Target, a Roadblock/LAMTOR2 domain-containing protein: MSSRVEQIHEILTKLKAGHDGVEGCLLVTAQGLPIDSAFDSGADEDLISAMTAAISSVSERVTKELGKGKINNISILGDNGYIILLDVASRAVLTVLAKTEANLGLILLLSRKSCAQLSELI

Starting minibinder: SRARKRRIPALRRELKRLVAEGLPGFLAEKARDSARDFLRRVDNGEVDDDDEALERKLAGLVKLVKVAYALDAEMDRIASQ

In silico complex, binder last:
Amino acid sequence: MSSRVEQIHEILTKLKAGHDGVEGCLLVTAQGLPIDSAFDSGADEDLISAMTAAISSVSERVTKELGKGKINNISILGDNGYIILLDVASRAVLTVLAKTEANLGLILLLSRKSCAQLSELI
Amino acid sequence: SRARKRRIPALRRELKRLVAEGLPGFLAEKARDSARDFLRRVDNGEVDDDDEALERKLAGLVKLVKVAYALDAEMDRIASQ
């Protein structure tokens, strides 16, 4: 029987492998603590985790100040790819990094499925 | 691993140093709150983490506080232009 830790890692690994355009993904608690990730070697995962937490914190303040309510997701579209942050049961944030040519709609679909699975485990 | 076990005390020291530095800012305060809470739980024996998980969380928190300090400083510099 797979442990909770192993099940979380399997979900992240499958998300990364589910579309060729996904470069990696990372799960961090709402408090900014890294939980797990799936990246090729060489990624600066601590930096990605820290930036995820910072973006989430600032964005939450923005939506509160402007009366927009709880954040469902954050999408950052750059010239060389996408960064997508998704809420997981209000306890964690899933961050997905993807290439420019990736199908954003498919990546969002796969990522939402992963969030549903992760919410059962965290 | 032996390398991981040697790094855990160093990471704890660095995180405590960063917390004590106490730089101002919205992100800094939030990052320090997370760091202090985790350090308290570690000091009280309230964590179940193995060495790999503990090292990962400590390294992540060190980076979190450093990034928070850098981003708050950048925002302050922009606001004072």
């Amino acid at each position: 029987m797979s442990s909770r830790v192993e099940q979380i890692h399997e979900i992240l690994t499958k998300l990364k492998a589910g579309h060729d355009g996904v470069e990696g993904c990372l799960l961090v608690t709402a408090q900014g603590l890294p939980i797990d990730s799936a990246f090729d070697s060489g990624a600066d995962e601590d930096l990605i985790s820290a930036m995820t937490a910072a973006i989430s914190s600032v964005s939450e303040r923005v939506t509160k100040e402007l009366g927009k309510g709880k954040i469902n997701n954050i999408s950052i579209l750059g010239d060389n790819g996408y960064i997508i942050l998704l809420d997981v049961a209000s306890r964690a944030v899933l961050t997905v990094l993807a290439k420019t040519e990736a199908n954003l709609g498919l990546i969002l679909l796969l990522s939402r499925k992963s969030c549903a699975q992760l919410s059962e485990l965290i | 691993s032996r390398a991981r076990k040697r790094r855990i005390p160093a990471l704890r020291r660095e995180l405590k140093r960063l917390v004590a530095e106490g730089l101002p800012g919205f992100l800094a305060e939030k990052a320090r709150d997370s760091a202090r809470d985790f350090l308290r739980r570690v000091d009280n024996g309230e964590v179940d983490d193995d060495d790999e998980a503990l090292e990962r969380k400590l390294a992540g928190l060190v980076k979190l506080v450093k990034v928070a300090y850098a981003l708050d400083a950048e925002m302050d510099r922009i606001a004072s232009q």

All structures and binding effects described here are computational predictions, and none has been measured experimentally.

## Trial 1: position 60

Replacing G with F at position 60, in the binder's third helix, reduces predicted binding. The glycine only grazes target P34 and D46, and with phenylalanine the binder cannot be placed confidently on the target. A plausible inference is that the helix passes too close to the target here to accommodate a substantial side chain. The starting design remains the current lead.

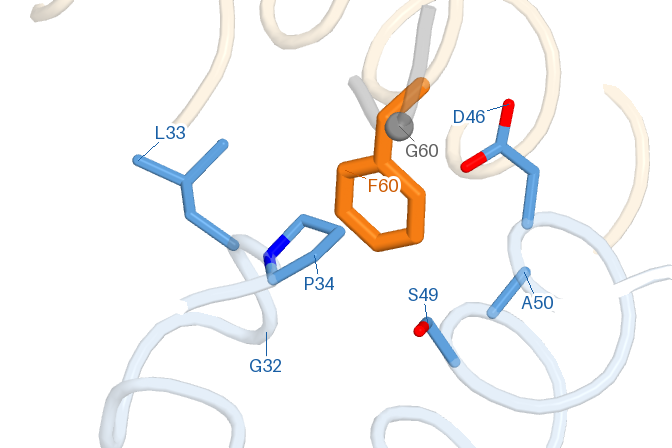
G to F at binder position 60, with the old residue in gray, the new side chain in orange, and target residues including P34, D46 and A50 in blue. In every panel, a dashed line is a polar contact in that particular model; only those that persist from model to model count as bonds in the text.

## Trial 2: position 30

The replacement K to S at position 30, in the second helix, ranks lower than the current lead and is dropped. The lysine lies against target S57, whereas the serine variant has no reliable bound arrangement. Serine may be too short to supply the contact made by lysine's long side chain.

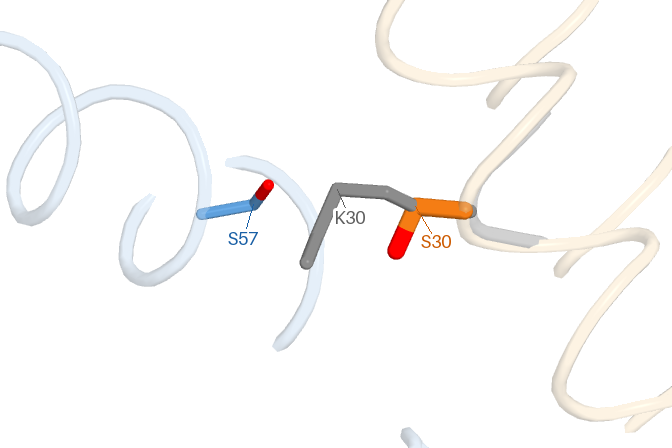
K to S at binder position 30, shown with target S57.

## Trial 3: position 26

With F to L at position 26, also in the second helix, the binder is predicted to bind more weakly. The phenylalanine rests against target S57 and R61; the leucine complex is too uncertain for contacts to be assigned. Since both residues are hydrophobic, the ring's size or flat shape may be what suits this stretch of target helix. F26 is retained.

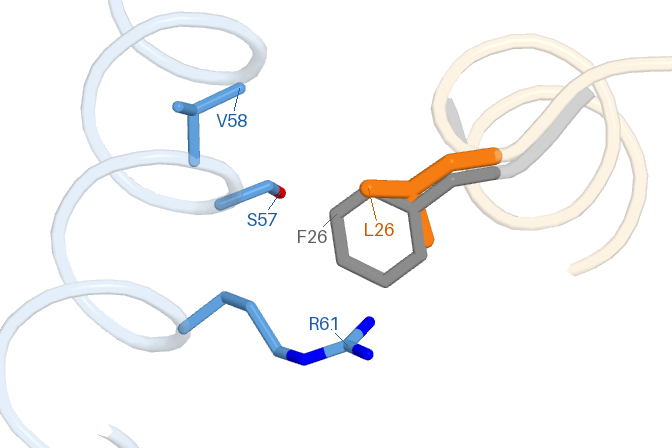
F to L at binder position 26, shown with target S57, V58 and R61.

## Trial 4: position 30

Changing K to H at position 30 reduces predicted binding, so the lysine stays. Its contact with target S57 gives way to a complex that cannot be modelled with confidence. Histidine and serine both lack lysine's flexible reach and its dependable positive charge, and these trials do not separate the two properties.

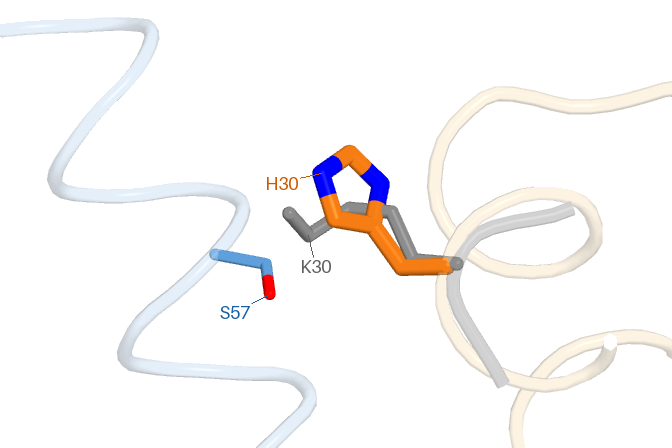
K to H at binder position 30, shown with target S57.

## Trial 5: position 59

The replacement A to R at position 59, in the third helix, improves predicted binding. Alanine scarcely reaches target D46, while arginine forms a salt bridge with it. The gain probably comes from a side chain long enough to bring a positive charge to the target's carboxylate. The R59 variant becomes the current lead.

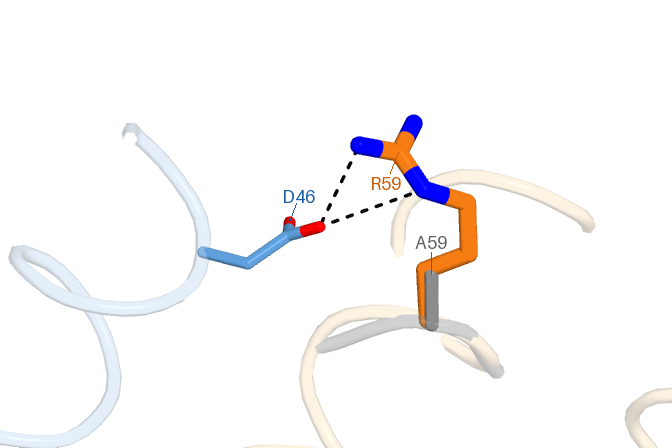
A to R at binder position 59, shown with target D46.

## Trial 6: position 38

A variant with F to L at position 38, in the second helix, ranks far lower and is set aside. The phenylalanine sits against L33 in a target loop, and the leucine variant yields no trustworthy placement. The smaller, branched side chain may cover this hydrophobic target residue less completely than the aromatic ring does.

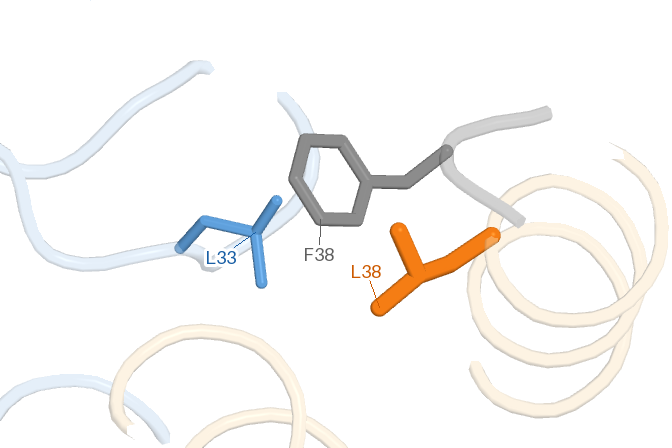
F to L at binder position 38, shown with target L33.

## Trial 7: position 61

With L to Y at position 61, in the third helix, predicted binding is greatly reduced. Like binder F38, the leucine contacts target L33, but how the tyrosine variant would sit on the target is unresolved. Tyrosine's larger ring and polar hydroxyl may both fit poorly in this nonpolar cluster. The current lead keeps L61.

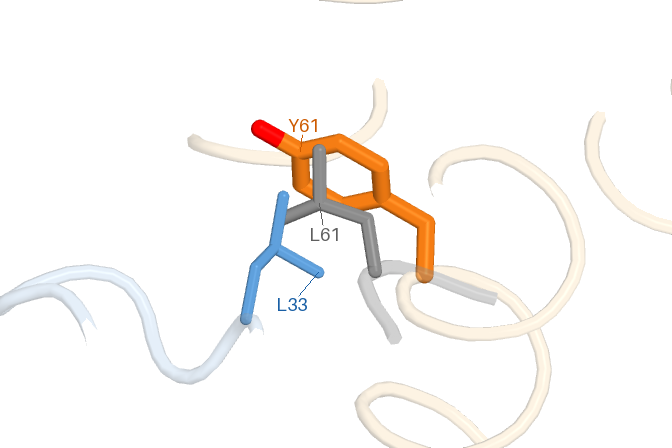
L to Y at binder position 61, shown with target L33.

## Trial 8: position 64

Changing L to E at position 64, in the third helix, gives a binder predicted to bind much more weakly, and it is not carried forward. Leucine lies over target G32 and A50; glutamate gives no dependable model of the complex. Neither target residue offers a compensating charge, so burying a carboxylate against them is likely to be costly.

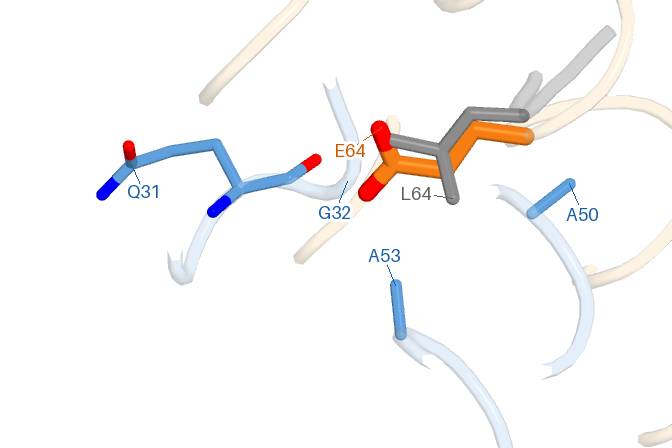
L to E at binder position 64, shown with target Q31, G32, A50 and A53.

## Trial 9: position 63

The replacement K to A at position 63, in the third helix, ranks higher. Lysine contacts target D46, L47 and A50, whereas alanine keeps only the contact with D46, so the contacts alone do not explain the gain. Alanine may help by favoring the helix or by avoiding the cost of confining a long, charged side chain. The current lead now carries R59 and A63.

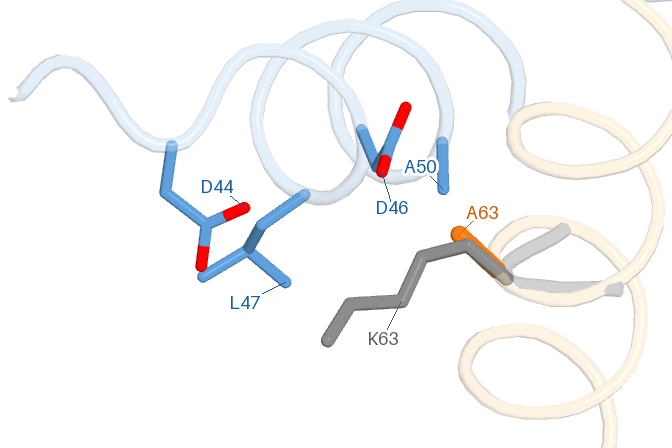
K to A at binder position 63, shown with target D44, D46, L47 and A50.

## Trial 10: position 64

Replacing L with K at position 64 sharply reduces predicted binding, and the current lead stands. Where leucine meets target G32 and A50, lysine leaves the binder without a well-defined position. Both charge signs now give a large loss, which suggests that this patch disfavors buried charge of either kind.

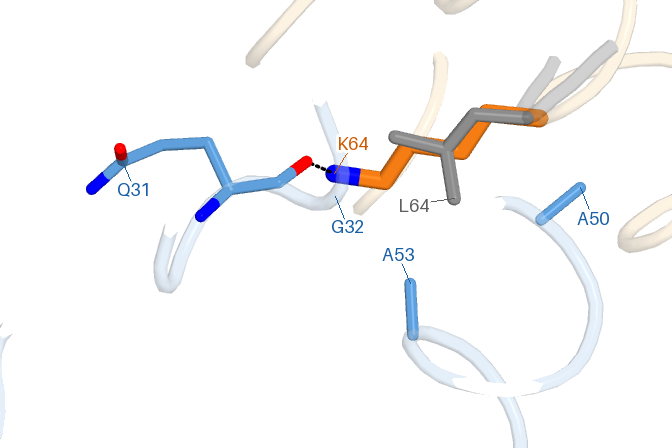
L to K at binder position 64, shown with target Q31, G32, A50 and A53.

## Trial 11: position 57

With K to M at position 57, in the third helix, predicted binding is essentially unchanged. Lysine rests on target L33, while methionine makes only glancing contact with target L33 and P34. Neither the positive charge nor the closer contact appears essential here. The replacement is not adopted.

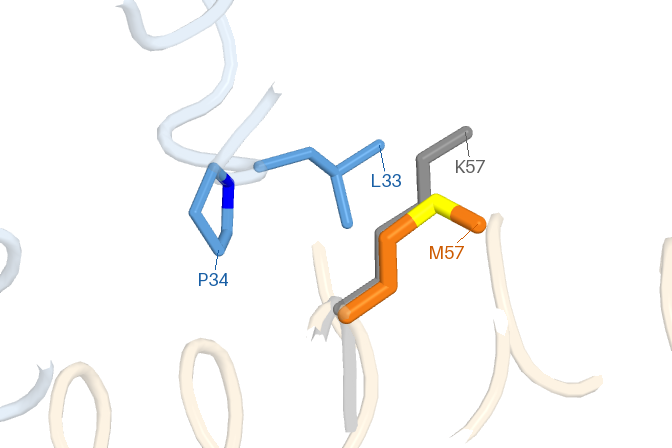
K to M at binder position 57, shown with target L33 and P34.

## Trial 12: position 60

The replacement G to N at position 60 ranks far lower, so glycine is kept. The glycine lightly brushes target P34 and D46, and the asparagine variant cannot be positioned reliably. Losses with both a modest polar side chain and a large hydrophobic one are consistent with limited room. Size alone does not explain the larger drop with asparagine, although the two trials start from different leads.

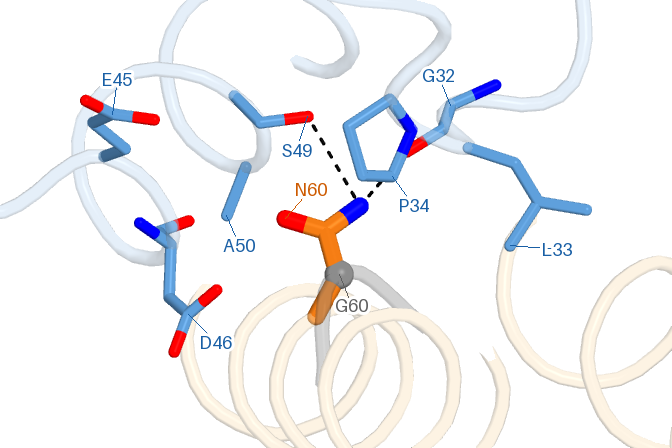
G to N at binder position 60, shown with target residues including P34, D46, S49 and A50.

## Trial 13: position 67

Changing V to Y at position 67, in the third helix, greatly reduces predicted binding. In the current lead the valine contacts target A50, and with tyrosine the bound structure is uncertain. A compact hydrophobic residue probably fits against this target helix where a long phenolic side chain would crowd it. V67 stays.

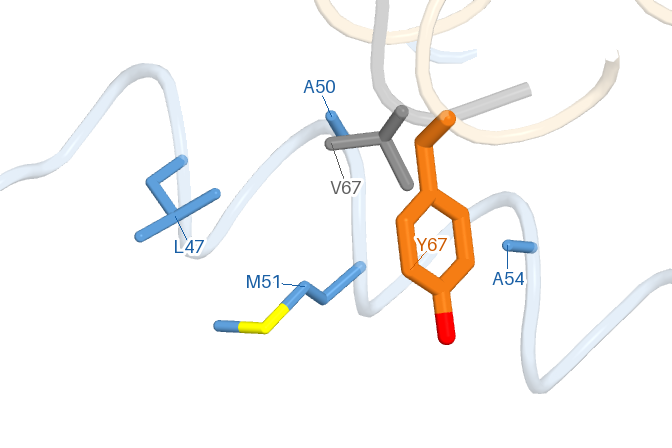
V to Y at binder position 67, shown with target L47, A50, M51 and A54.

## Trial 14: position 64

With L to W at position 64, the binder is predicted to bind much more tightly. Leucine contacts target G32 and A50, whereas tryptophan gives up G32, keeps A50 and extends across A53 and A54. These small alanine side chains plausibly form a shallow nonpolar surface that suits a broad indole ring, which also fits the losses with glutamate and lysine. Binder L27 loses its contact with target A54 as the tryptophan gains one. W64 joins R59 and A63 in the current lead.

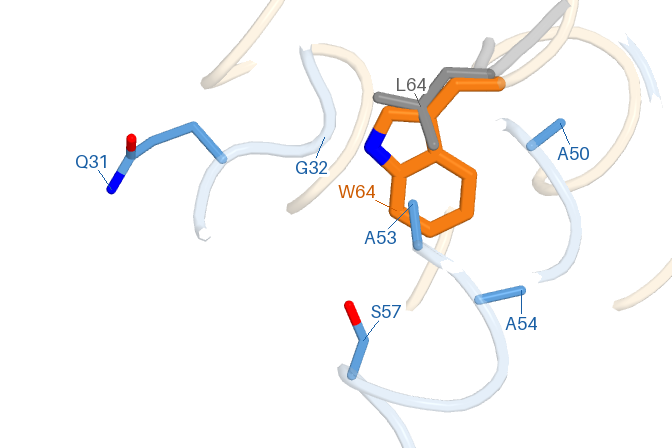
L to W at binder position 64, shown with target residues including G32, A50, A53 and A54.

## Trial 15: position 22

The replacement G to N at position 22, in a binder loop, leaves predicted binding about the same. Neither residue makes a consistent contact with the target, which probably explains why an exchange that is costly at position 60 is tolerated here. The current lead retains glycine.

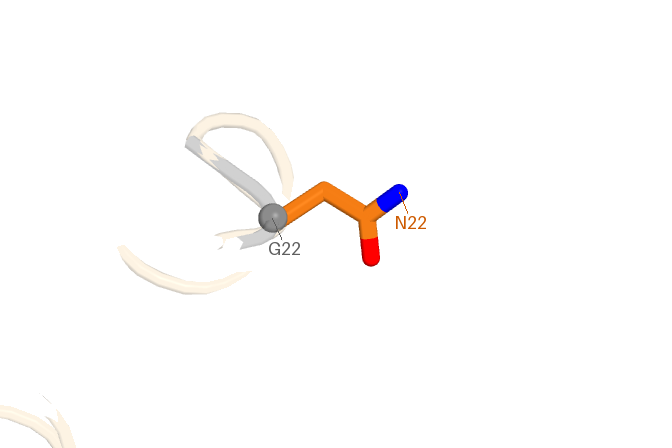
G to N at binder position 22, with no target residue close enough to be drawn.

## Trial 16: position 78

A variant with I to L at position 78, near the end of the third helix, ranks about level with the current lead and is not kept. Neither side chain engages the target in a sustained way, and exchanging similar hydrophobic residues away from the interface would be expected to matter little.

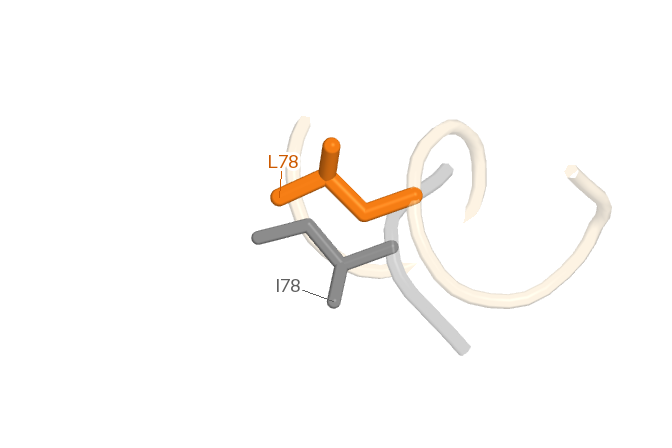
I to L at binder position 78, with no target residue near enough to be shown.

## Final design

The best design combines A to R at position 59, K to A at position 63 and L to W at position 64. It ranks far higher than the starting design, and its interface is predicted with confidence.

Final sequence: SRARKRRIPALRRELKRLVAEGLPGFLAEKARDSARDFLRRVDNGEVDDDDEALERKLRGLVAWVKVAYALDAEMDRIASQ

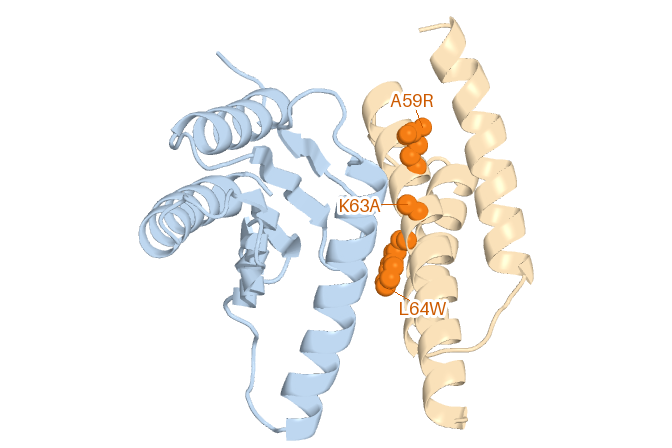
The whole final complex, with the target in pale blue, the binder in pale orange, and the side chains that differ from the start (R59, A63 and W64) as orange spheres.

## What the predictions favor

The predictions favor a binder whose second and third helices cover two neighboring nonpolar areas of the target. Over target A50, A53 and A54, they prefer a broad, uncharged side chain at binder position 64, with tryptophan the best of those tried, and a compact valine nearby at 67. Around target L33, they prefer phenylalanine at binder position 38 and leucine at 61. Hydrophobicity alone seems insufficient, as size and shape also matter.

Near target D46, the preferred binder residues are arginine at 59 for a salt bridge, glycine at 60 and a small alanine at 63. Toward target S57 and R61, they are an aromatic ring at 26 and a long lysine at 30. The modelled interface also includes binder L27 against target V58, and hydrogen bonds from binder S34 and R56 to the backbone of target Q31 and I35, respectively, although no trial tests these residues.

The replacements tried at binder positions 22, 57 and 78 make little predicted difference. The changes to avoid are a charge of either sign at 64, tyrosine at 61 or 67, leucine in place of the rings at 26 or 38, serine or histidine at 30, and added bulk at 60.